# Fitting an antibody to profilin's helices and acidic turn

How do you grip a surface that is greasy in one place and acidic in the next? This site on profilin from Bathycoccaceae combines two helices, bearing aromatic and polar side chains, with a strand that turns through a pair of aspartates. A binder has to cover the nonpolar parts while offering the polar ones something in exchange for their water.

Every structure and binding effect here is a model's prediction, not an experimental finding.

Target: MSGWDAMIESLSVIAVPDGDAAALSACCIADHAGNVWGQSAQFPGFNADEARALMALFADPIERASEGITIGGSRYVFLNGGDDYGVVRGKRGAQHGVVIKKTKTAFVIGIHGDNLETRQVSAHVEQFGDYLASQGM

Starting antibody Fv: VH: QVQLVQSGAEVKKPGSSVKVSCEASGVTSKKRFYSWVRQAPGQGLEWMGGIDPESGKANYAQKFQGRVTITADGLTSTVYMELSRLRSEDTAVYFCARSLPGGPTFAQTFGIWGQGTMVTVSA VL: DIQMTQSPSSLSASVGDRVTITCRASQSVFIFLNWYQQKPGKAPSLLIFSAFQLMSGVPSRFSGSGSGTDFTLTISSLQPEDFATYYCQQNENGEATFGQGTKVEIK

This is the structural model for those sequences.
Amino acid sequence: MSGWDAMIESLSVIAVPDGDAAALSACCIADHAGNVWGQSAQFPGFNADEARALMALFADPIERASEGITIGGSRYVFLNGGDDYGVVRGKRGAQHGVVIKKTKTAFVIGIHGDNLETRQVSAHVEQFGDYLASQGM
Amino acid sequence: QVQLVQSGAEVKKPGSSVKVSCEASGVTSKKRFYSWVRQAPGQGLEWMGGIDPESGKANYAQKFQGRVTITADGLTSTVYMELSRLRSEDTAVYFCARSLPGGPTFAQTFGIWGQGTMVTVSA
Amino acid sequence: DIQMTQSPSSLSASVGDRVTITCRASQSVFIFLNWYQQKPGKAPSLLIFSAFQLMSGVPSRFSGSGSGTDFTLTISSLQPEDFATYYCQQNENGEATFGQGTKVEIK
Repeated sequence: MSGWDAMIESLSVIAVPDGDAAALSACCIADHAGNVWGQSAQFPGFNADEARALMALFADPIERASEGITIGGSRYVFLNGGDDYGVVRGKRGAQHGVVIKKTKTAFVIGIHGDNLETRQVSAHVEQFGDYLASQGM
Repeated sequence: QVQLVQSGAEVKKPGSSVKVSCEASGVTSKKRFYSWVRQAPGQGLEWMGGIDPESGKANYAQKFQGRVTITADGLTSTVYMELSRLRSEDTAVYFCARSLPGGPTFAQTFGIWGQGTMVTVSA
Repeated sequence: DIQMTQSPSSLSASVGDRVTITCRASQSVFIFLNWYQQKPGKAPSLLIFSAFQLMSGVPSRFSGSGSGTDFTLTISSLQPEDFATYYCQQNENGEATFGQGTKVEIK
């Protein structure tokens, strides 16, 4: 198992109360150009066009919010975020969400369904981004 | 929500065997691993082995290979540990523990623990 | 076999102190390092898994760091309820190897 495969397995699992954990629907770690370093089996994909749009959204969320967030061809309504906090959040319908943490070199992407709230996923994904940053990424 | 309830304390003679049970209650995923960890008085934690109850496959720490048997009963949601040829050094609290989900990567990440079972081996 | 060595074996500290416990693996375990807290007469409780991931309900004063062979558990401001023994444990190679433990005593 590669180091990125192990990192993705760890990212996919979020601690919940009573010594238990829940799973993200899909997750991915990629660079800012859209090159995937690791992804879960269910992850829909991530490409250079989506990475460019995401970088632009981080840089100017006010101007770009109406374009939403597109990951693996799936579009999410933008909720909040930008470079000020290093995270963006989106929703697709009532039950699905996406959280993306941007580090100096990477995007950490978590996709969830109705078993998790976007707030829980955001805390988890941001912690992962902070860990990668502590390792120089 | 999930609790692990172990069988009661045991007093055993050297050379005998002990079988400790660990019953899981509550809603659980089928993709979980169970382990046995012991702690002699005043000592640290020592992993003995574990089992995937779905497949029935167990693995054992090298130190205990040949003396420990770990089994599972899917009908009663119970895991068992049997330790044979007991010696005074086997006097310890024996804990069962359940893994976090996520397959083999977390098979030995112990999120939920039983209350422990004291096994005393004395002549 | 992967050997896990904790430092120190015991320590005394005052409420409010920053406490650091280290764990060294004899070979790389990448991030597959867990931390447990155990109070007298009780079962261990998982605090941190995968080197840095806090379990739900664990106070934010606890943190984990490191990868490879050198890992640290930090308590940023020690509280009276933190009196316990702390164990690191690796799970990289399909076995669970515990460090010898670090007993934390409140002055």

Numbering runs sequentially along each chain. Antibody residues are marked heavy or light, and all others are profilin's. Each trial modifies the working design, the best so far.

## The light chain against the helices

Trial 1 is light Gln53→His + light Met55→Asn. The glutamine hydrogen-bonds to Ser10 and rests on Phe128, while the methionine covers Gly19. Is predicted binding tighter, looser or the same?

Result: Much looser. The model finds no convincing pose. Both replacements are shorter and may fall short of their partners.

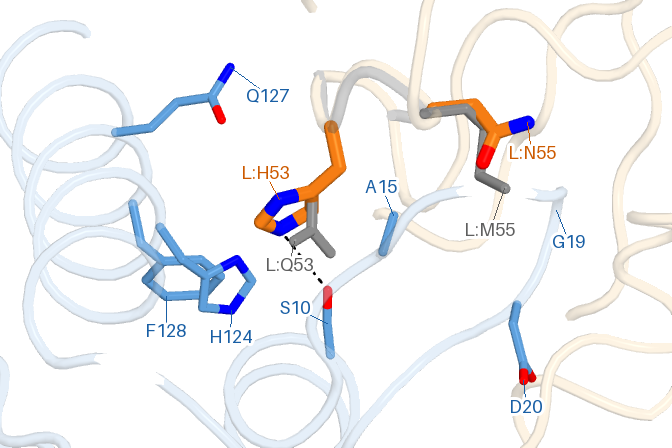
Light Gln53→His + light Met55→Asn near Ser10, Gly19 and Phe128, with old side chains gray, new ones orange and target residues blue. Only one of the repeated predictions is pictured each time, with dashes for its possible hydrogen bonds; some don't hold up in repeat predictions, and the text doesn't count them.

Trial 2, light Ser50→Pro, replaces a hydrogen-bond partner of Ser10. How does it fare in the model against the working design?

Result: Far worse, with no reliable placement. Proline lacks the hydroxyl and constrains the backbone, and either could upset CDR-L2.

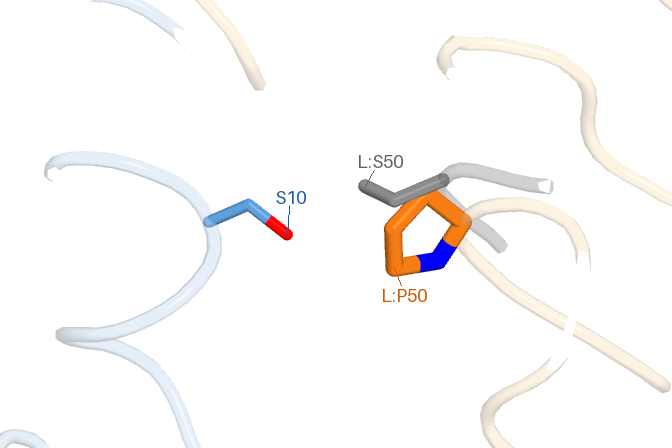
Light Ser50→Pro beside Ser10.

Trial 3 is light Phe30→Met + light Phe52→Leu. The first ring lies on Gly3, Ala6 and Met7, the second on Phe128 and Tyr131. Is this bad news for predicted binding?

Result: Yes, very bad. The complex becomes uncertain. Aliphatic side chains may cover these helices less well, though either substitution could be responsible.

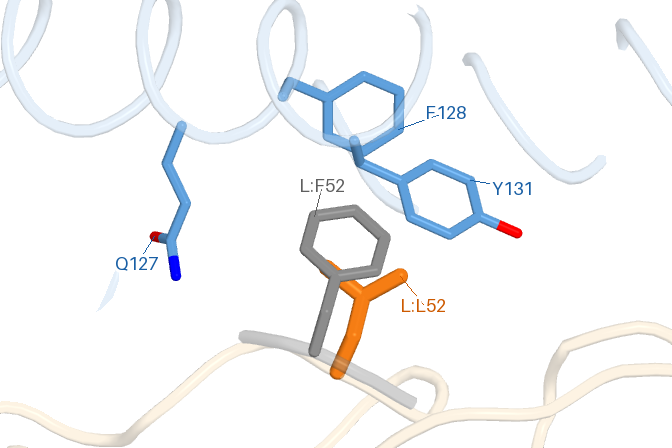
Light Phe52→Leu beside Gln127, Phe128 and Tyr131.

## Around the aspartate turn and Ser10

Trial 4 is heavy Gly102→Asp + heavy Gly111→Leu. These CDR-H3 glycines just graze Glu9 and Gly19, respectively. Is the variant predicted to outperform the working design?

Result: No, it underperforms badly and has no dependable pose. Aspartate may repel Glu9, or the loop may need its glycines to bend.

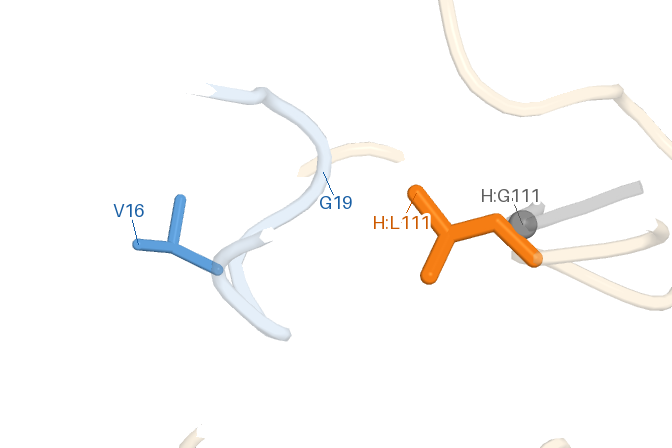
Heavy Gly111→Leu near Val16 and Gly19.

Trial 5 is heavy Arg32→Phe + light Ser50→Thr. The arginine forms a salt bridge with Asp20, and the serine bonds to Ser10. Is the predicted effect favourable or unfavourable?

Result: Unfavourable. Both new residues only brush their partners. Heavy Lys30 picks up a salt bridge to Asp20, which apparently cannot make up for the lost polar contacts.

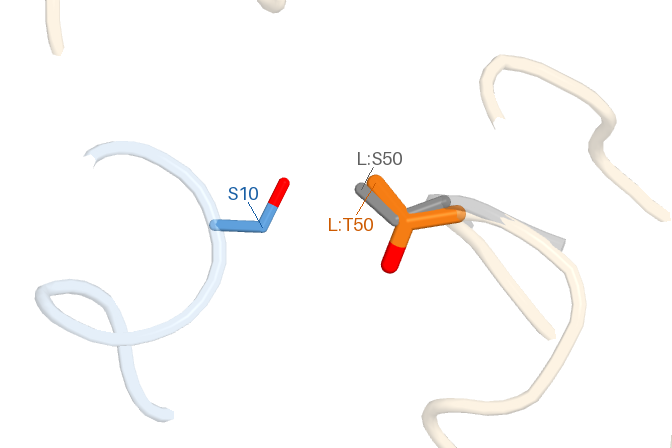
Light Ser50→Thr beside Ser10.

Trial 6 is heavy Ile112→Lys + light Ser50→Val. The isoleucine sits against Gly19, and the serine again bonds to Ser10. What is the model's verdict: tighter, looser or the same?

Result: Much looser, without a credible pose. Valine cannot supply the serine's hydrogen bond, and lysine may be a poor cover for Gly19.

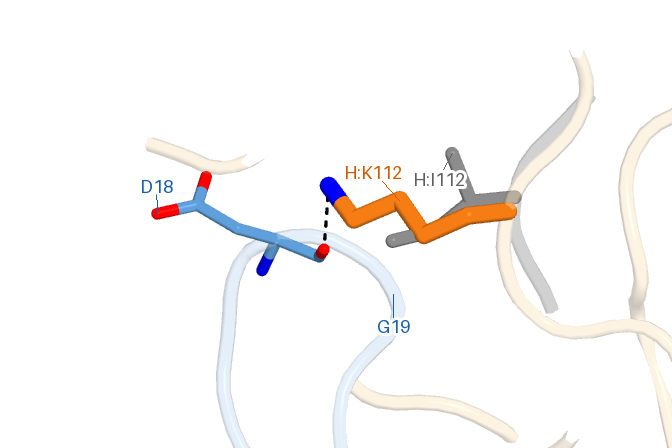
Heavy Ile112→Lys near Asp18 and Gly19.

## The first helix and the following strand

Trial 7, light Phe32→Trp, changes a CDR-L1 ring that rests on Ala6. How does its predicted binding compare?

Result: It fares better and becomes the working design. Tryptophan keeps Ala6 and also reaches Ser10, so the gain probably comes from the larger ring covering another turn of helix.

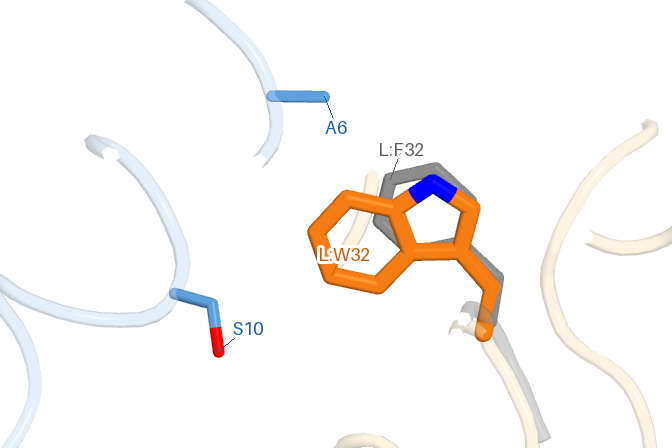
Light Phe32→Trp against Ala6 and Ser10.

Trial 8 is heavy Thr105→Ile + light Ser56→Gly. The threonine hydrogen-bonds to Glu9, and the serine nestles against Val16 and Pro17. Is this bad news in the model?

Result: Yes, very. Isoleucine hardly meets Glu9, and glycine only skims Ala15 and Val16. Losing a hydrogen bond and a snug contact together likely explains the drop.

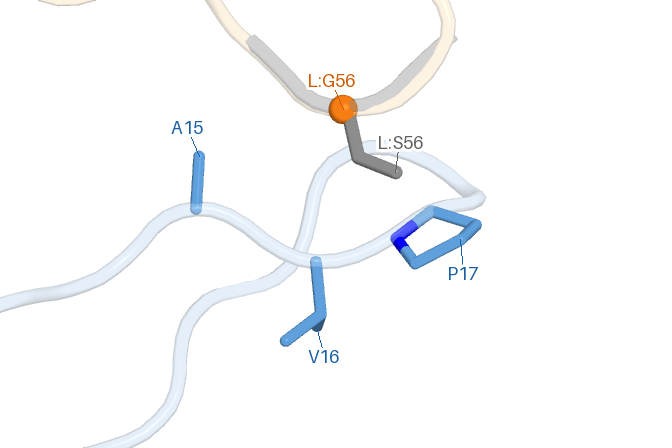
Light Ser56→Gly near Ala15, Val16 and Pro17.

## The heavy loops and the carboxylates

Trial 9 is heavy Phe106→Arg + heavy Ile112→His. The phenylalanine covers Glu9 and Val13, and the isoleucine covers Gly19. Does the variant outperform the working design in predicted binding?

Result: No, it falls far behind, and the model cannot settle on a pose. Even near acids, polar side chains may be poor substitutes for this nonpolar packing.

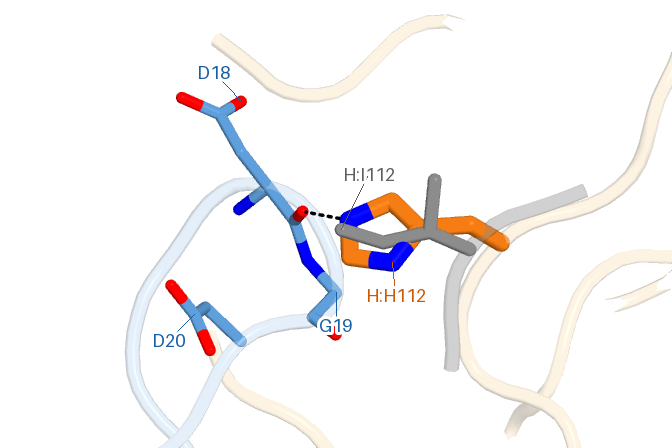
Heavy Ile112→His near Asp18, Gly19 and Asp20.

Trial 10 is heavy Lys30→Arg + heavy Arg98→Glu. The lysine has no steady contact in this working design, while the arginine pairs with Asp20. Is the computed effect favourable or unfavourable?

Result: Strongly unfavourable, with no trustworthy complex. The likelier cause is the charge reversal, which would put an acid opposite Asp20.

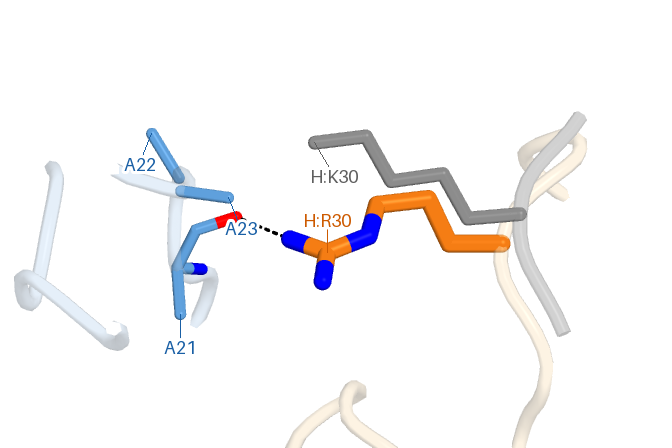
Heavy Lys30→Arg near Ala21, Ala22 and Ala23.

Trial 11 is heavy Arg32→Tyr + heavy Gly103→Arg. The old arginine bridges to Asp20, and the glycine makes no lasting contact. Is binding predicted to be tighter, looser or the same?

Result: Much tighter, and both substitutions join the working design. Heavy Tyr32 lies against Asp20 and hydrogen-bonds to it, which phenylalanine's ring cannot do. Heavy Arg103 forms a salt bridge with Glu9, while heavy Lys30 engages Asp20 and the Ala21 backbone. Fuller pairing of both acids plausibly drives the gain, though neither substitution is tested alone.

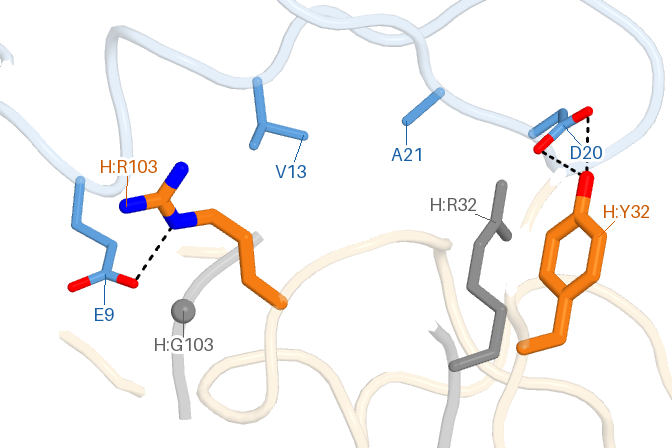
Heavy Arg32→Tyr + heavy Gly103→Arg with Glu9, Val13, Asp20 and Ala21.

## CDR-L2 and the edges of the site

Trial 12 is light Gln53→Gly. The glutamine now bonds to Ser10 and the Val13 backbone, and leans on Phe128. How does the variant fare in the prediction?

Result: Far worse. Glycine retains only a faint contact with Gln127, and light Phe49 leaves Val13. This lone substitution suggests that the glutamine matters as a link between the two helices.

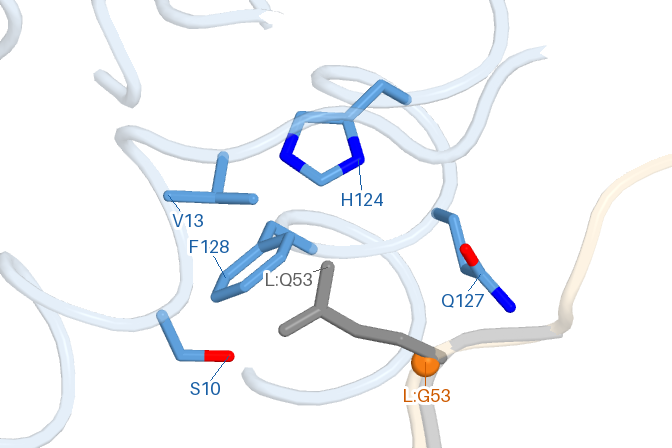
Light Gln53→Gly among Ser10, Val13, His124, Gln127 and Phe128.

Trial 13 is light Ser50→Asp + light Phe52→Leu. The serine bonds to Ser10, and the ring now spans Met7, Phe128 and Tyr131. Is this bad news for modelled binding?

Result: Yes, by a wide margin. Aspartate keeps a hydrogen bond to Ser10, but leucine holds Tyr131 while losing Met7 and Phe128. Farther off, heavy Arg98 loses its salt bridge to Asp20. Reduced packing and the added negative charge are both plausible causes.

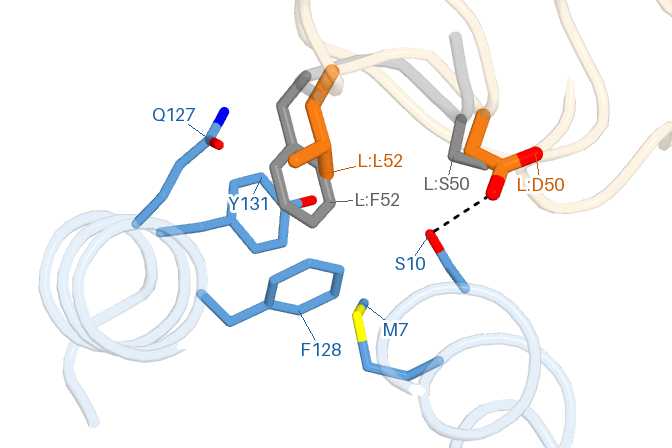
Light Ser50→Asp + light Phe52→Leu with Met7, Ser10, Gln127, Phe128 and Tyr131.

Trial 14 is heavy Pro101→Ser + light Phe30→Ile. The proline touches Ala21, while the phenylalanine no longer has a steady partner. Is the variant expected to outperform the working design?

Result: Yes, and both substitutions are carried forward. Their own contacts explain little: serine has no steady one, and isoleucine just grazes Met1, Gly3 and Ala6. However, heavy Arg98 and heavy Leu100 gain hydrogen bonds to the backbones of Gly19 and Ala21, respectively. Removing proline may let CDR-H3 settle against the turn.

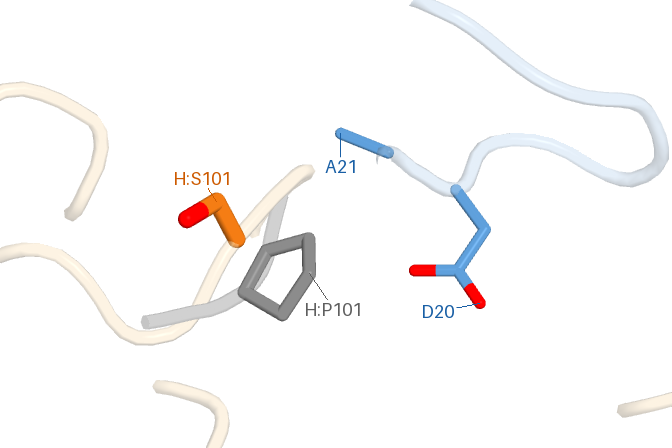
Heavy Pro101→Ser near Asp20 and Ala21.

Trial 15 is light Ser50→Arg + light Ser56→His. The first serine bonds to Ser10, and the second sits against Val16 and Pro17. Does the model find this favourable or unfavourable?

Result: Strongly unfavourable. Histidine keeps both contacts, but arginine touches Ser10 without hydrogen-bonding, and light Trp32 loses that residue. Crowding by arginine is a reasonable guess.

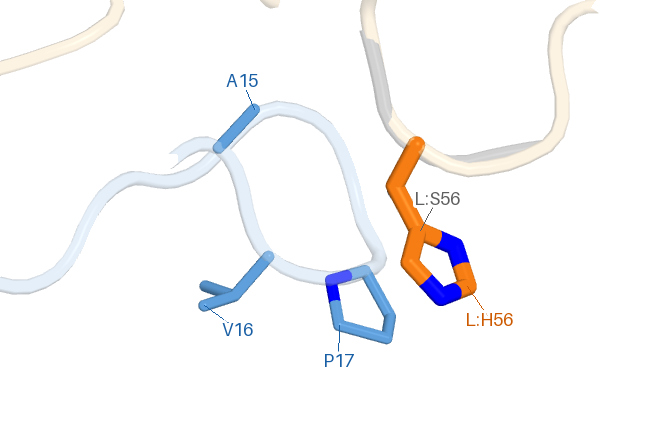
Light Ser56→His beside Ala15, Val16 and Pro17.

## What this profilin surface wants

The best design comes from trial 14, and its predicted binding is far better than at the start. It carries heavy Arg32→Tyr + heavy Pro101→Ser + heavy Gly103→Arg + light Phe30→Ile + light Phe32→Trp.

Final design: VH: QVQLVQSGAEVKKPGSSVKVSCEASGVTSKKYFYSWVRQAPGQGLEWMGGIDPESGKANYAQKFQGRVTITADGLTSTVYMELSRLRSEDTAVYFCARSLSGRPTFAQTFGIWGQGTMVTVSA VL: DIQMTQSPSSLSASVGDRVTITCRASQSVIIWLNWYQQKPGKAPSLLIFSAFQLMSGVPSRFSGSGSGTDFTLTISSLQPEDFATYYCQQNENGEATFGQGTKVEIK

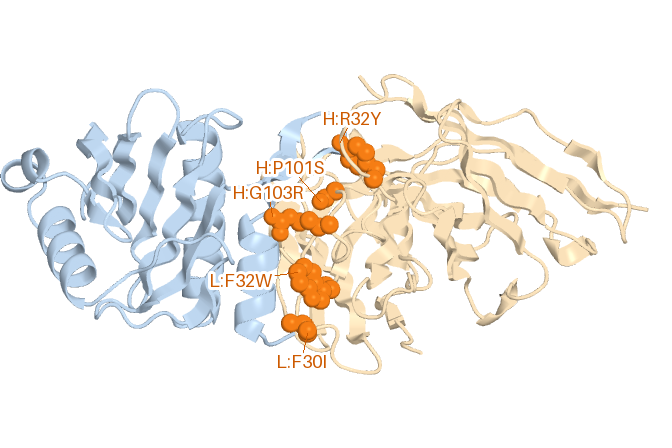
The whole final complex, with profilin pale blue, the antibody pale orange and side chains that differ from the start as orange spheres.

At the acids, the predictions favor positive charges supported by hydroxyls: heavy Lys30, Arg98 and Tyr32 around Asp20, and heavy Arg103 and Thr105 at Glu9. They favor nonpolar cover nearby, with heavy Phe106 on Val13 and heavy Ile112 on Gly19.

On the helices, they favor broad aromatics: light Trp32 along the first, and light Phe52 spanning Met7, Phe128 and Tyr131. Ser10 appears best served by small, polar light Ser50 and the longer amide of light Gln53.

The predictions argue against replacing either of those two, although most alternatives are tested only in pairs. With the same caveat, they suggest avoiding acids opposite Glu9 or Asp20, leucine in place of light Phe52, and polar side chains at heavy positions 106 and 112.